Engineer: What surface does this 63-residue minibinder cover on its target, a MarR family DNA-binding transcriptional regulator from Micrococcales?

The target sequence is MQPNGHPGEPGGTDPGKGPSASGSGQSGPVPVAVAMWQSVQRVMRAFDALLSEQGGSWQVWHILLALHQGTPANQRELANAVGIREATLTHHLRGMEDRGLVVRTREESNRRVQRIEVTEAGETLYRKLKSAAITFDRTLRDAIGDDEADVDAFFGTLCRLADSVPDGGRDVAPEGWPGNRRA

The starting binder is MEITEEKLEIVIEFFYDLGKLQKKFSKAMSEGPSDEEMQEALSVFVRKLVKLIKKYREEMKKQ

In silico complex, binder last:
């Protein structure tokens, strides 16, 4: 599994992991929207693997970022900043504390608010994950093109695709889309 | 490079939102939709993806 393949590798191969079984006998190109979805899947798998290699995880990464910004003063505000329920955050904070990445201390001033502080080990992990995420984003930009004009053109093409699909201005998924059904 | 904490937050929120979008669409596809239902779901996926990318682009321009 080599993200940096050797130069000169031929590119004319079957996708191998299409949504259809190979028994379908279809050899034509996939529809554009399917290709976009498959690309997002591959990007997210690569990102998840990168976080794991650095000793992190999706939630650890986002929690450390929020703590480093210095905005959240309590667990409720931190959970809102990260976009998860407070009970879920408490679970992740316990795991991070067990790993020595954060400490929770009580404020004596009032209200028994717990302050969450990043340890030296947490800072070290945060710097590793920050560098990995920025490098990963740059890798994606480089794959699109060599300069900002290429990236802007790519975004422009994506905007035209979105504008070709009717919408009321809000992101309303068709009936059956999981997010809409949970309304 | 000129990476600020604000830019880093924007990058991580983008990948977080992208992952949520990918998971929702993958779940919908696992339910065995008809060809028409799949095309509708893909159209929604494309629209949401582009809105997420537009948000990311706008936030990055603010520095």
């Amino acid at each position: 599994m080599q993200p940096n393949g050797h130069p000169g590798e031929p590119g004319g191969t079957d996708p191998g992991k299409g949504p259809s079984a190979s028994g379908s006998g279809q050899s034509g190109p996939v529809p554009v929207a399917v290709a976009m979805w498959q690309s997002v899947q591959r990007v997210m798998r690569a990102f998840d693997a990168l976080l794991s290699e650095q000793g992190g995880s999706w939630q650890v990464w986002h929690i450390l970022l929020a703590l480093h910004q210095g905005t959240p003063a309590n667990q409720r505000e931190l959970a809102n900043a990260v976009g998860i329920r407070e009970a879920t955050l408490t679970h992740h904070l316990r795991g991070m504390e067990d790993r020595g990445l954060v400490v929770r201390t009580r404020e004596e001033s009032n209200r028994r608010v717990q302050r969450i502080e990043v340890t030296e080990a947490g800072e070290t992990l945060y710097r590793k994950l920050k560098s990995a995420a920025i490098t990963f984003d740059r890798t994606l930009r480089d794959a699109i093109g060599d300069d900002e004009a290429d990236v802007d053109a790519f975004f422009g093409t994506l905007c035209r695709l979105a504008d070709s699909v009717p919408d009321g201005g809000r992101d309303v998924a068709p009936e059956g889309w999981p997010g809409n059904r949970r309304a | 490079m000129e990476i600020t904490e604000e830019k880093l937050e924007i990058v991580i929120e983008f990948f977080y939102d992208l992952g949520k979008l990918q998971k929702k669409f993958s779940k919908a596809m696992s339910e065995g939709p008809s060809d028409e239902e799949m095309q509708e779901a893909l159209s929604v996926f494309v629209r949401k993806l582009v809105k997420l990318i537009k948000k990311y682009r706008e936030e990055m321009k603010k520095q």

Analyst: A largely helical, hydrophobic surface with charged residues alongside. The binder's first helix runs past target W37, M44, F47, W58, W61 and D137, and its second past M36, F155, L158 and A162. All structures and binding effects here are computed, and none is measured.

Engineer: Briefly, what do E to K at position 9 and F to G at position 15 do to binding?

Analyst: They are predicted to impair it, so the starting binder remains the working design. Binder E9 has no steady contact, whereas F15 sits against target F47, F136, D137 and L140. The variant cannot be placed reliably. Losing the ring is the likelier cause, though the replacements come together.

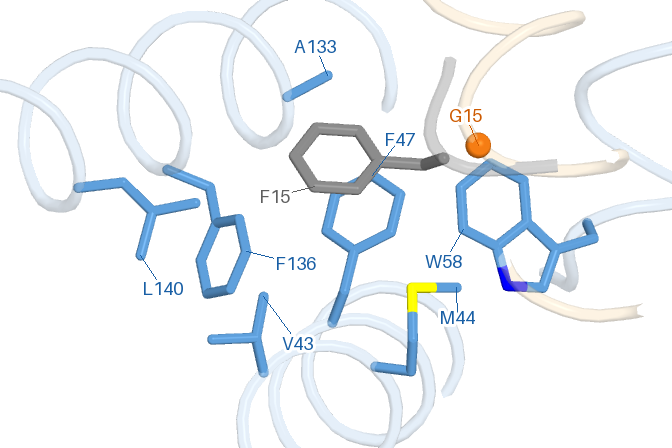
F to G at binder position 15 near target F47, F136 and L140, with the old side chain gray, the new orange and target residues blue. Only one of the repeated predictions is pictured each time, with dashes for its possible hydrogen bonds; the text counts only contacts that most of the models share.

Engineer: Would R to K at position 57 count as affinity maturation?

Analyst: No, predicted affinity stays about flat, and the replacement is not kept. Both long, positive side chains lie against target F155, so they seem interchangeable here. Binder M1 loses contact with target R138 at no evident cost.

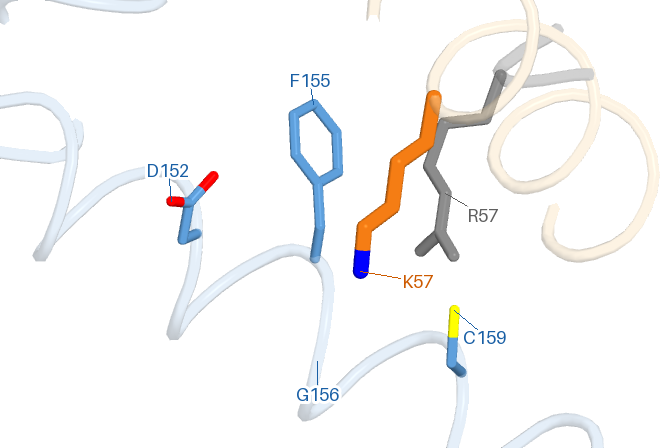
R to K at binder position 57, near target D152, F155 and C159.

Engineer: Would a variant with I to L at position 12 and V to A at position 50 outcompete the working design?

Analyst: Plausibly not; they are modelled as evenly matched, so neither replacement is kept. Binder L12 retains target W61 and L65 and adds Y126 and K130. Binder A50 still meets target A162 but gives up L158. Gain and loss may cancel, or both may be minor.

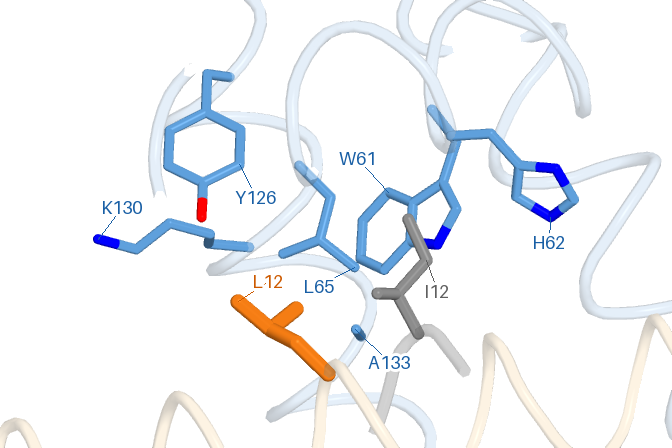
I to L at binder position 12, near target W61, L65, Y126 and K130.

Engineer: What happens to affinity with E to K at position 6, E to V at position 9 and Y to F at position 56?

Analyst: Predicted affinity falls steeply, and the variant is dropped. No dependable complex emerges. Neither binder glutamate has a steady contact, but binder Y56 hydrogen-bonds to target D137 through a hydroxyl that phenylalanine lacks. That loss may matter, as may removing negative charge from the first helix.

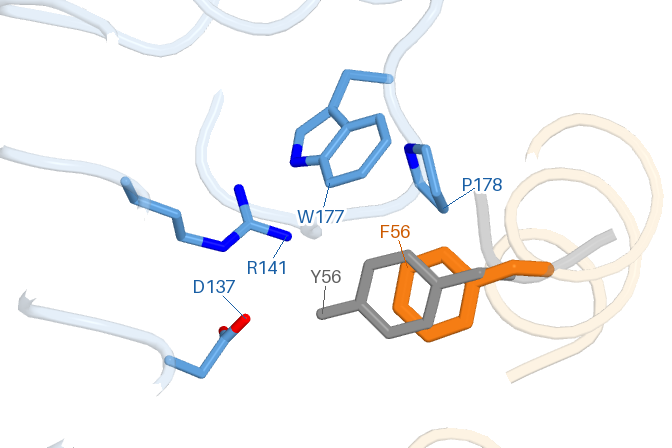
Y to F at binder position 56, near target D137 and R141.

Engineer: What does F to Y at position 15 do to binding?

Analyst: It is predicted to improve it, and this becomes the working design. The ring keeps its place against target F47, F136, D137 and L140, and gains a hydrogen bond to D137. Tyrosine seems to suit a hydrophobic pocket with an acidic edge. Nearby, binder Y16 gains a hydrogen bond to target H62, and binder K20 reaches target W58.

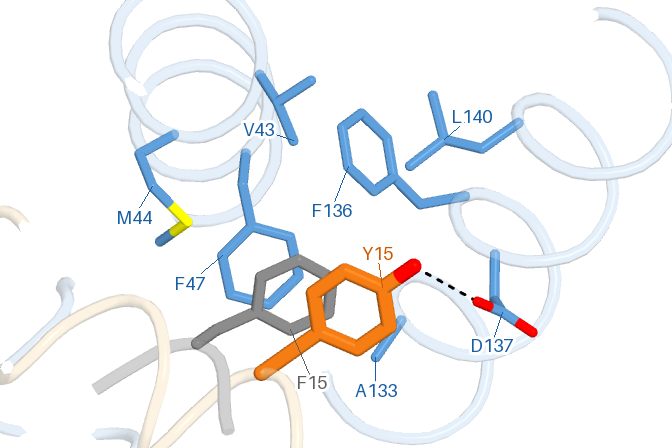
F to Y at binder position 15, near target F47, F136, D137 and L140.

Engineer: Would V to Y at position 11, I to G at position 12 and L to Y at position 18 mature affinity?

Analyst: No, they sharply erode predicted affinity and are discarded. In the working design, binder V11 touches target I134 and D137, binder I12 meets target W61, L65 and K130, and binder L18 meets target V40 and M44. The variant has no trustworthy placement. The tyrosines may crowd their sites while glycine leaves a gap, but the effects cannot be separated.

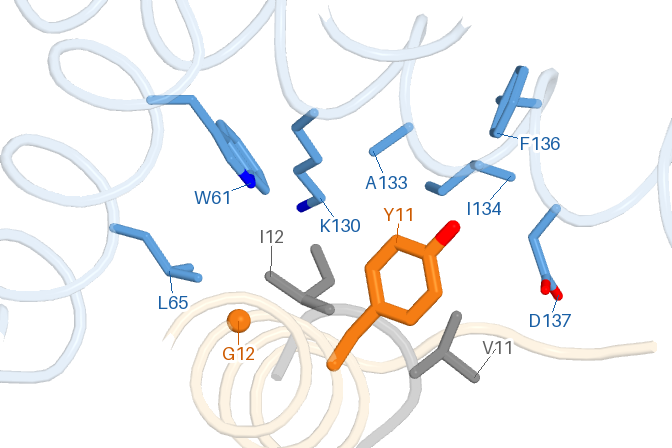
I to G at binder position 12 and V to Y at position 11, near target W61, L65, I134 and D137.

Engineer: Would a variant with only L to G at position 18 outcompete the working design?

Analyst: No, it is predicted to lose by a wide margin and is set aside. Its binding mode is unresolved, but here one replacement is responsible. Glycine removes the side chain covering target V40 and M44 and favors helices poorly, so both packing and helix stability probably suffer.

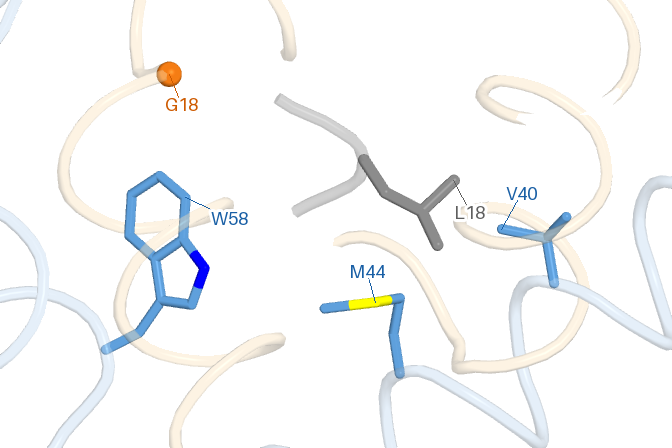
L to G at binder position 18, with the variant laid onto the earlier design's pose, near target V40, M44 and W58.

Engineer: What happens to affinity with Y to T at position 16, L to R at position 18 and L to W at position 42?

Analyst: It is expected to fall a long way, so none is kept. Binder Y16 lies against target W58, H62 and L65, hydrogen-bonding to H62 and the backbone of A81 and V82, while binder L42 meets target A33 and W37. The variant cannot be positioned with confidence. Arginine puts a charge where binder L18 meets hydrophobic target V40 and M44, a plausible cause, though the other replacements may contribute.

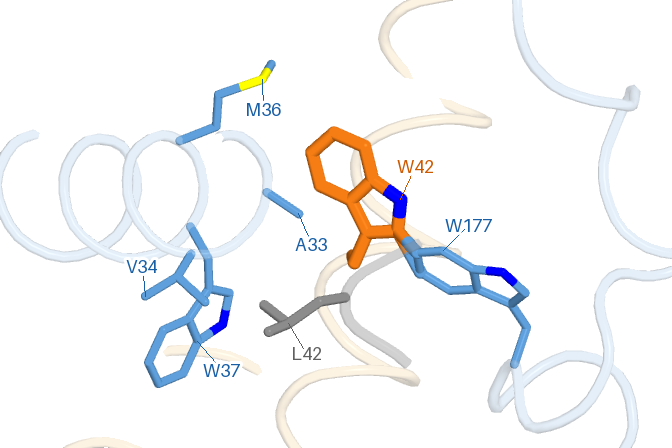
L to W at binder position 42, near target A33, V34 and W37.

Engineer: Briefly, how do E to N at position 13 and Q to V at position 22 affect binding?

Analyst: They have little predicted effect, and the working design stands. Binder E13 hydrogen-bonds to target Q69, whereas the shorter N13 only grazes it and L65. Binder V22 keeps target W37 and M44 but loses V40. Neither lost contact appears essential.

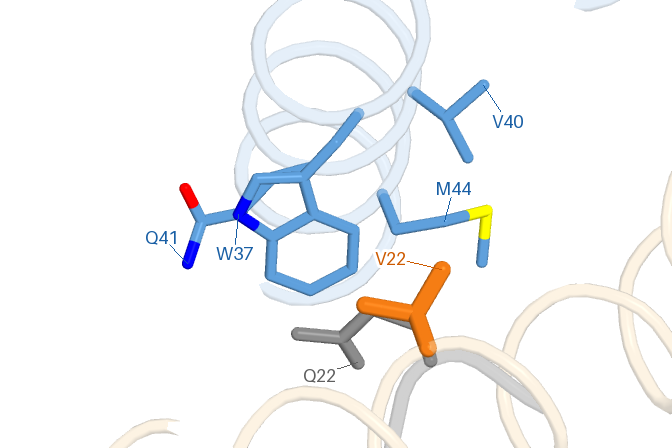
Q to V at binder position 22, near target W37, V40, Q41 and M44.

Engineer: Would I to R at position 12, A to P at position 28 and I to D at position 53 mature affinity?

Analyst: No, predicted affinity erodes badly, and they are dropped. No credible arrangement emerges, and each replacement is suspect. Charges replace binder I12, beside target W61 and L65, and binder I53, beside target F155 and L158. Binder A28 has no steady contact, but proline could disrupt its helix.

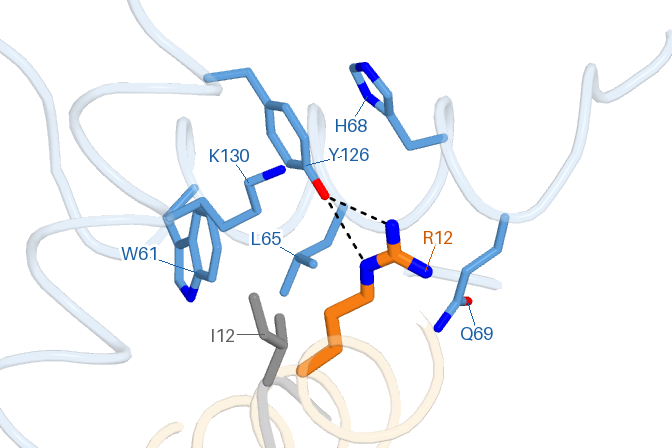
I to R at binder position 12, near target W61, L65 and K130.

Engineer: Would a variant with L to A at position 18 and V to L at position 50 outcompete the working design?

Analyst: No, it is predicted to lose and is not kept. Binder A18 retains target M44 but loses V40, while binder L50 reaches beyond target A162 to M36 and L161. The binder shifts, and its Y16 loses the hydrogen bond to target H62. Weaker packing at position 18 would fit the glycine result, though extra bulk at position 50 could also displace the binder.

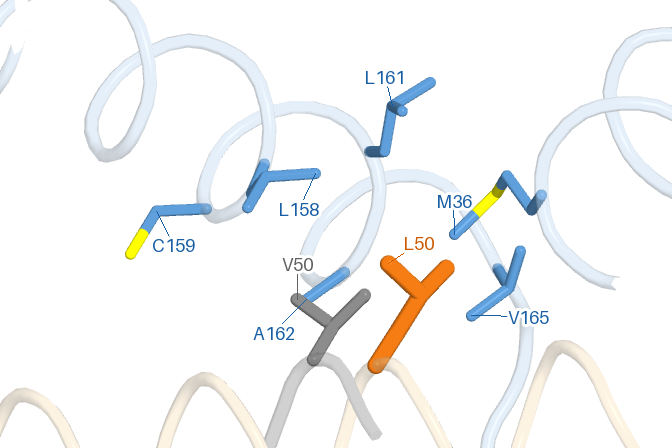
V to L at binder position 50, near target M36, L161 and A162.

Engineer: What happens to affinity with E to H at position 9, Y to W at position 16 and L to I at position 49?

Analyst: It is predicted to fall, so the working design stays. Binder H9 settles against target Q69, which E9 only brushes. Binder W16 keeps target W58 and H62 but loses L65 and the tyrosine's hydrogen bonds, and binder position 49 trades target V40 for M36. The whole binder moves, perhaps to accommodate the larger ring, but no replacement is isolated.

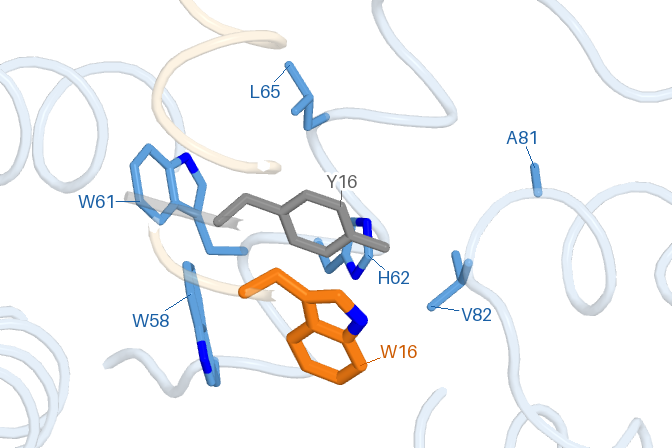
Y to W at binder position 16, near target W58, H62 and L65.

Engineer: What do G to N at position 32 and A to L at position 41 do to binding?

Analyst: They improve predicted binding greatly, and both enter the working design. The contacts do not explain it. Neither position steadily touches the target before or after, and binder L8 even loses target K130. Position 32 is in the binder's loop and 41 in its second helix, so a steadier fold is possible, but that is conjecture.

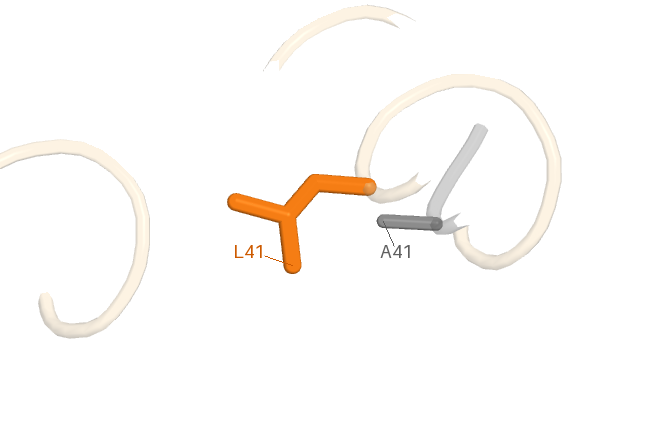
A to L at binder position 41, with no target residue close enough to be drawn.

Engineer: Would Y to F at position 16 and K to T at position 23 mature affinity?

Analyst: No, they erode predicted affinity and are left out. Binder F16 keeps target H62 and L65 but loses W58 and the hydrogen bond to H62. Binder T23 gives up the lysine's salt bridge with target D48 and scarcely reaches W58. Losing these polar contacts may hurt, but neither is shown to be necessary.

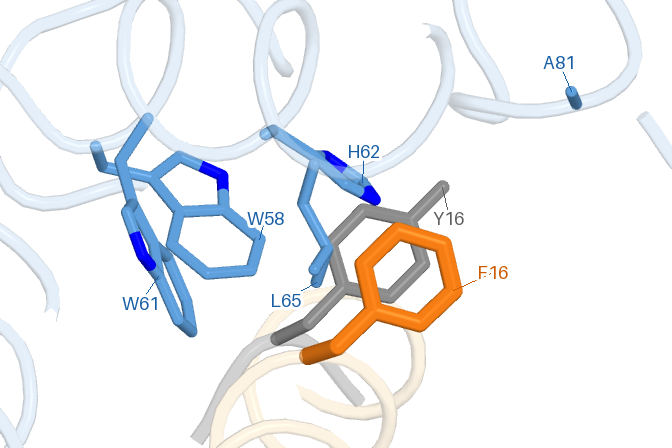
Y to F at binder position 16, near target W58, H62 and L65.

Engineer: Would a variant with Y to A at position 16, V to A at position 46 and R to Y at position 57 outcompete the working design?

Analyst: Yes, it is predicted to, and all three are carried forward. Binder A16 touches target W61 in place of W58, H62 and L65, and binder A46 keeps target A33 and M36. Binder Y57 loses the arginine's salt bridge with target D152 but lies against F155 and C159. Binder Y15 gains a backbone hydrogen bond to target W58.

Smaller side chains may let the helices settle closer, though credit cannot be assigned. The hydrogen bond to target H62 and the salt bridge to target D48 both disappear, so neither is indispensable.

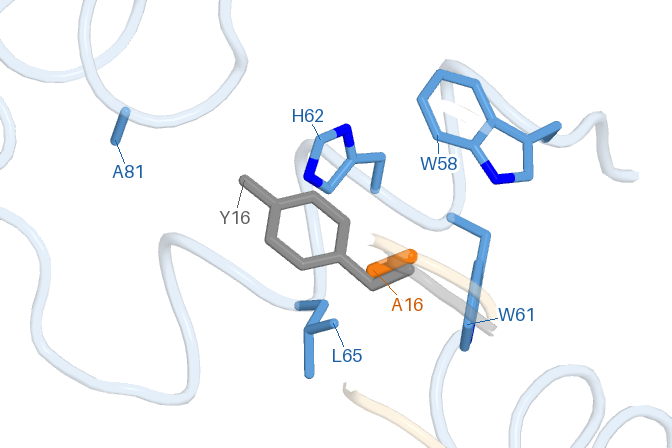
Y to A at binder position 16, near target W58, W61 and H62.

Engineer: Which design is best overall?

Analyst: That one, with a confidently modelled interface and far better predicted binding than the start. It carries binder Y15, A16, N32, L41, A46 and Y57.

Its sequence is MEITEEKLEIVIEFYADLGKLQKKFSKAMSENPSDEEMQELLSVFARKLVKLIKKYYEEMKKQ

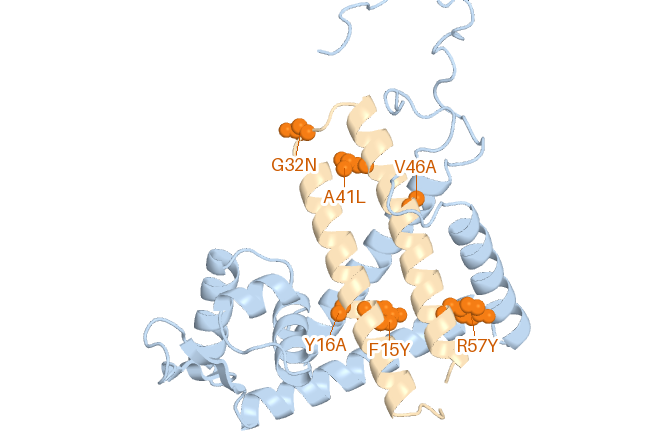
The whole final complex, with the target pale blue, the binder pale orange and side chains that differ from the start as orange spheres.

Engineer: So what does this target want from a binder?

Analyst: The predictions most clearly favor tyrosine at binder position 15, filling the pocket at target F47, F136 and L140 while hydrogen-bonding to D137, and leucine at position 18 over target V40 and M44. They also support isoleucine or leucine at position 12, against target W61 and L65.

In the favored design, hydrophobic binder residues 42, 45, 46, 49, 50 and 53 cover the stretch from target W37 and M36 to L158, with binder Y57 beside target F155. Binder K51 and K54 pair with target D167 and D163. Alanines at binder positions 16 and 46, and N32 with L41 away from the interface, are favored only as parts of combinations.

The predictions argue against glycine at binder position 18 and, less directly, against glycine at 12 or 15, charges at 12, 18 or 53, and proline within a helix.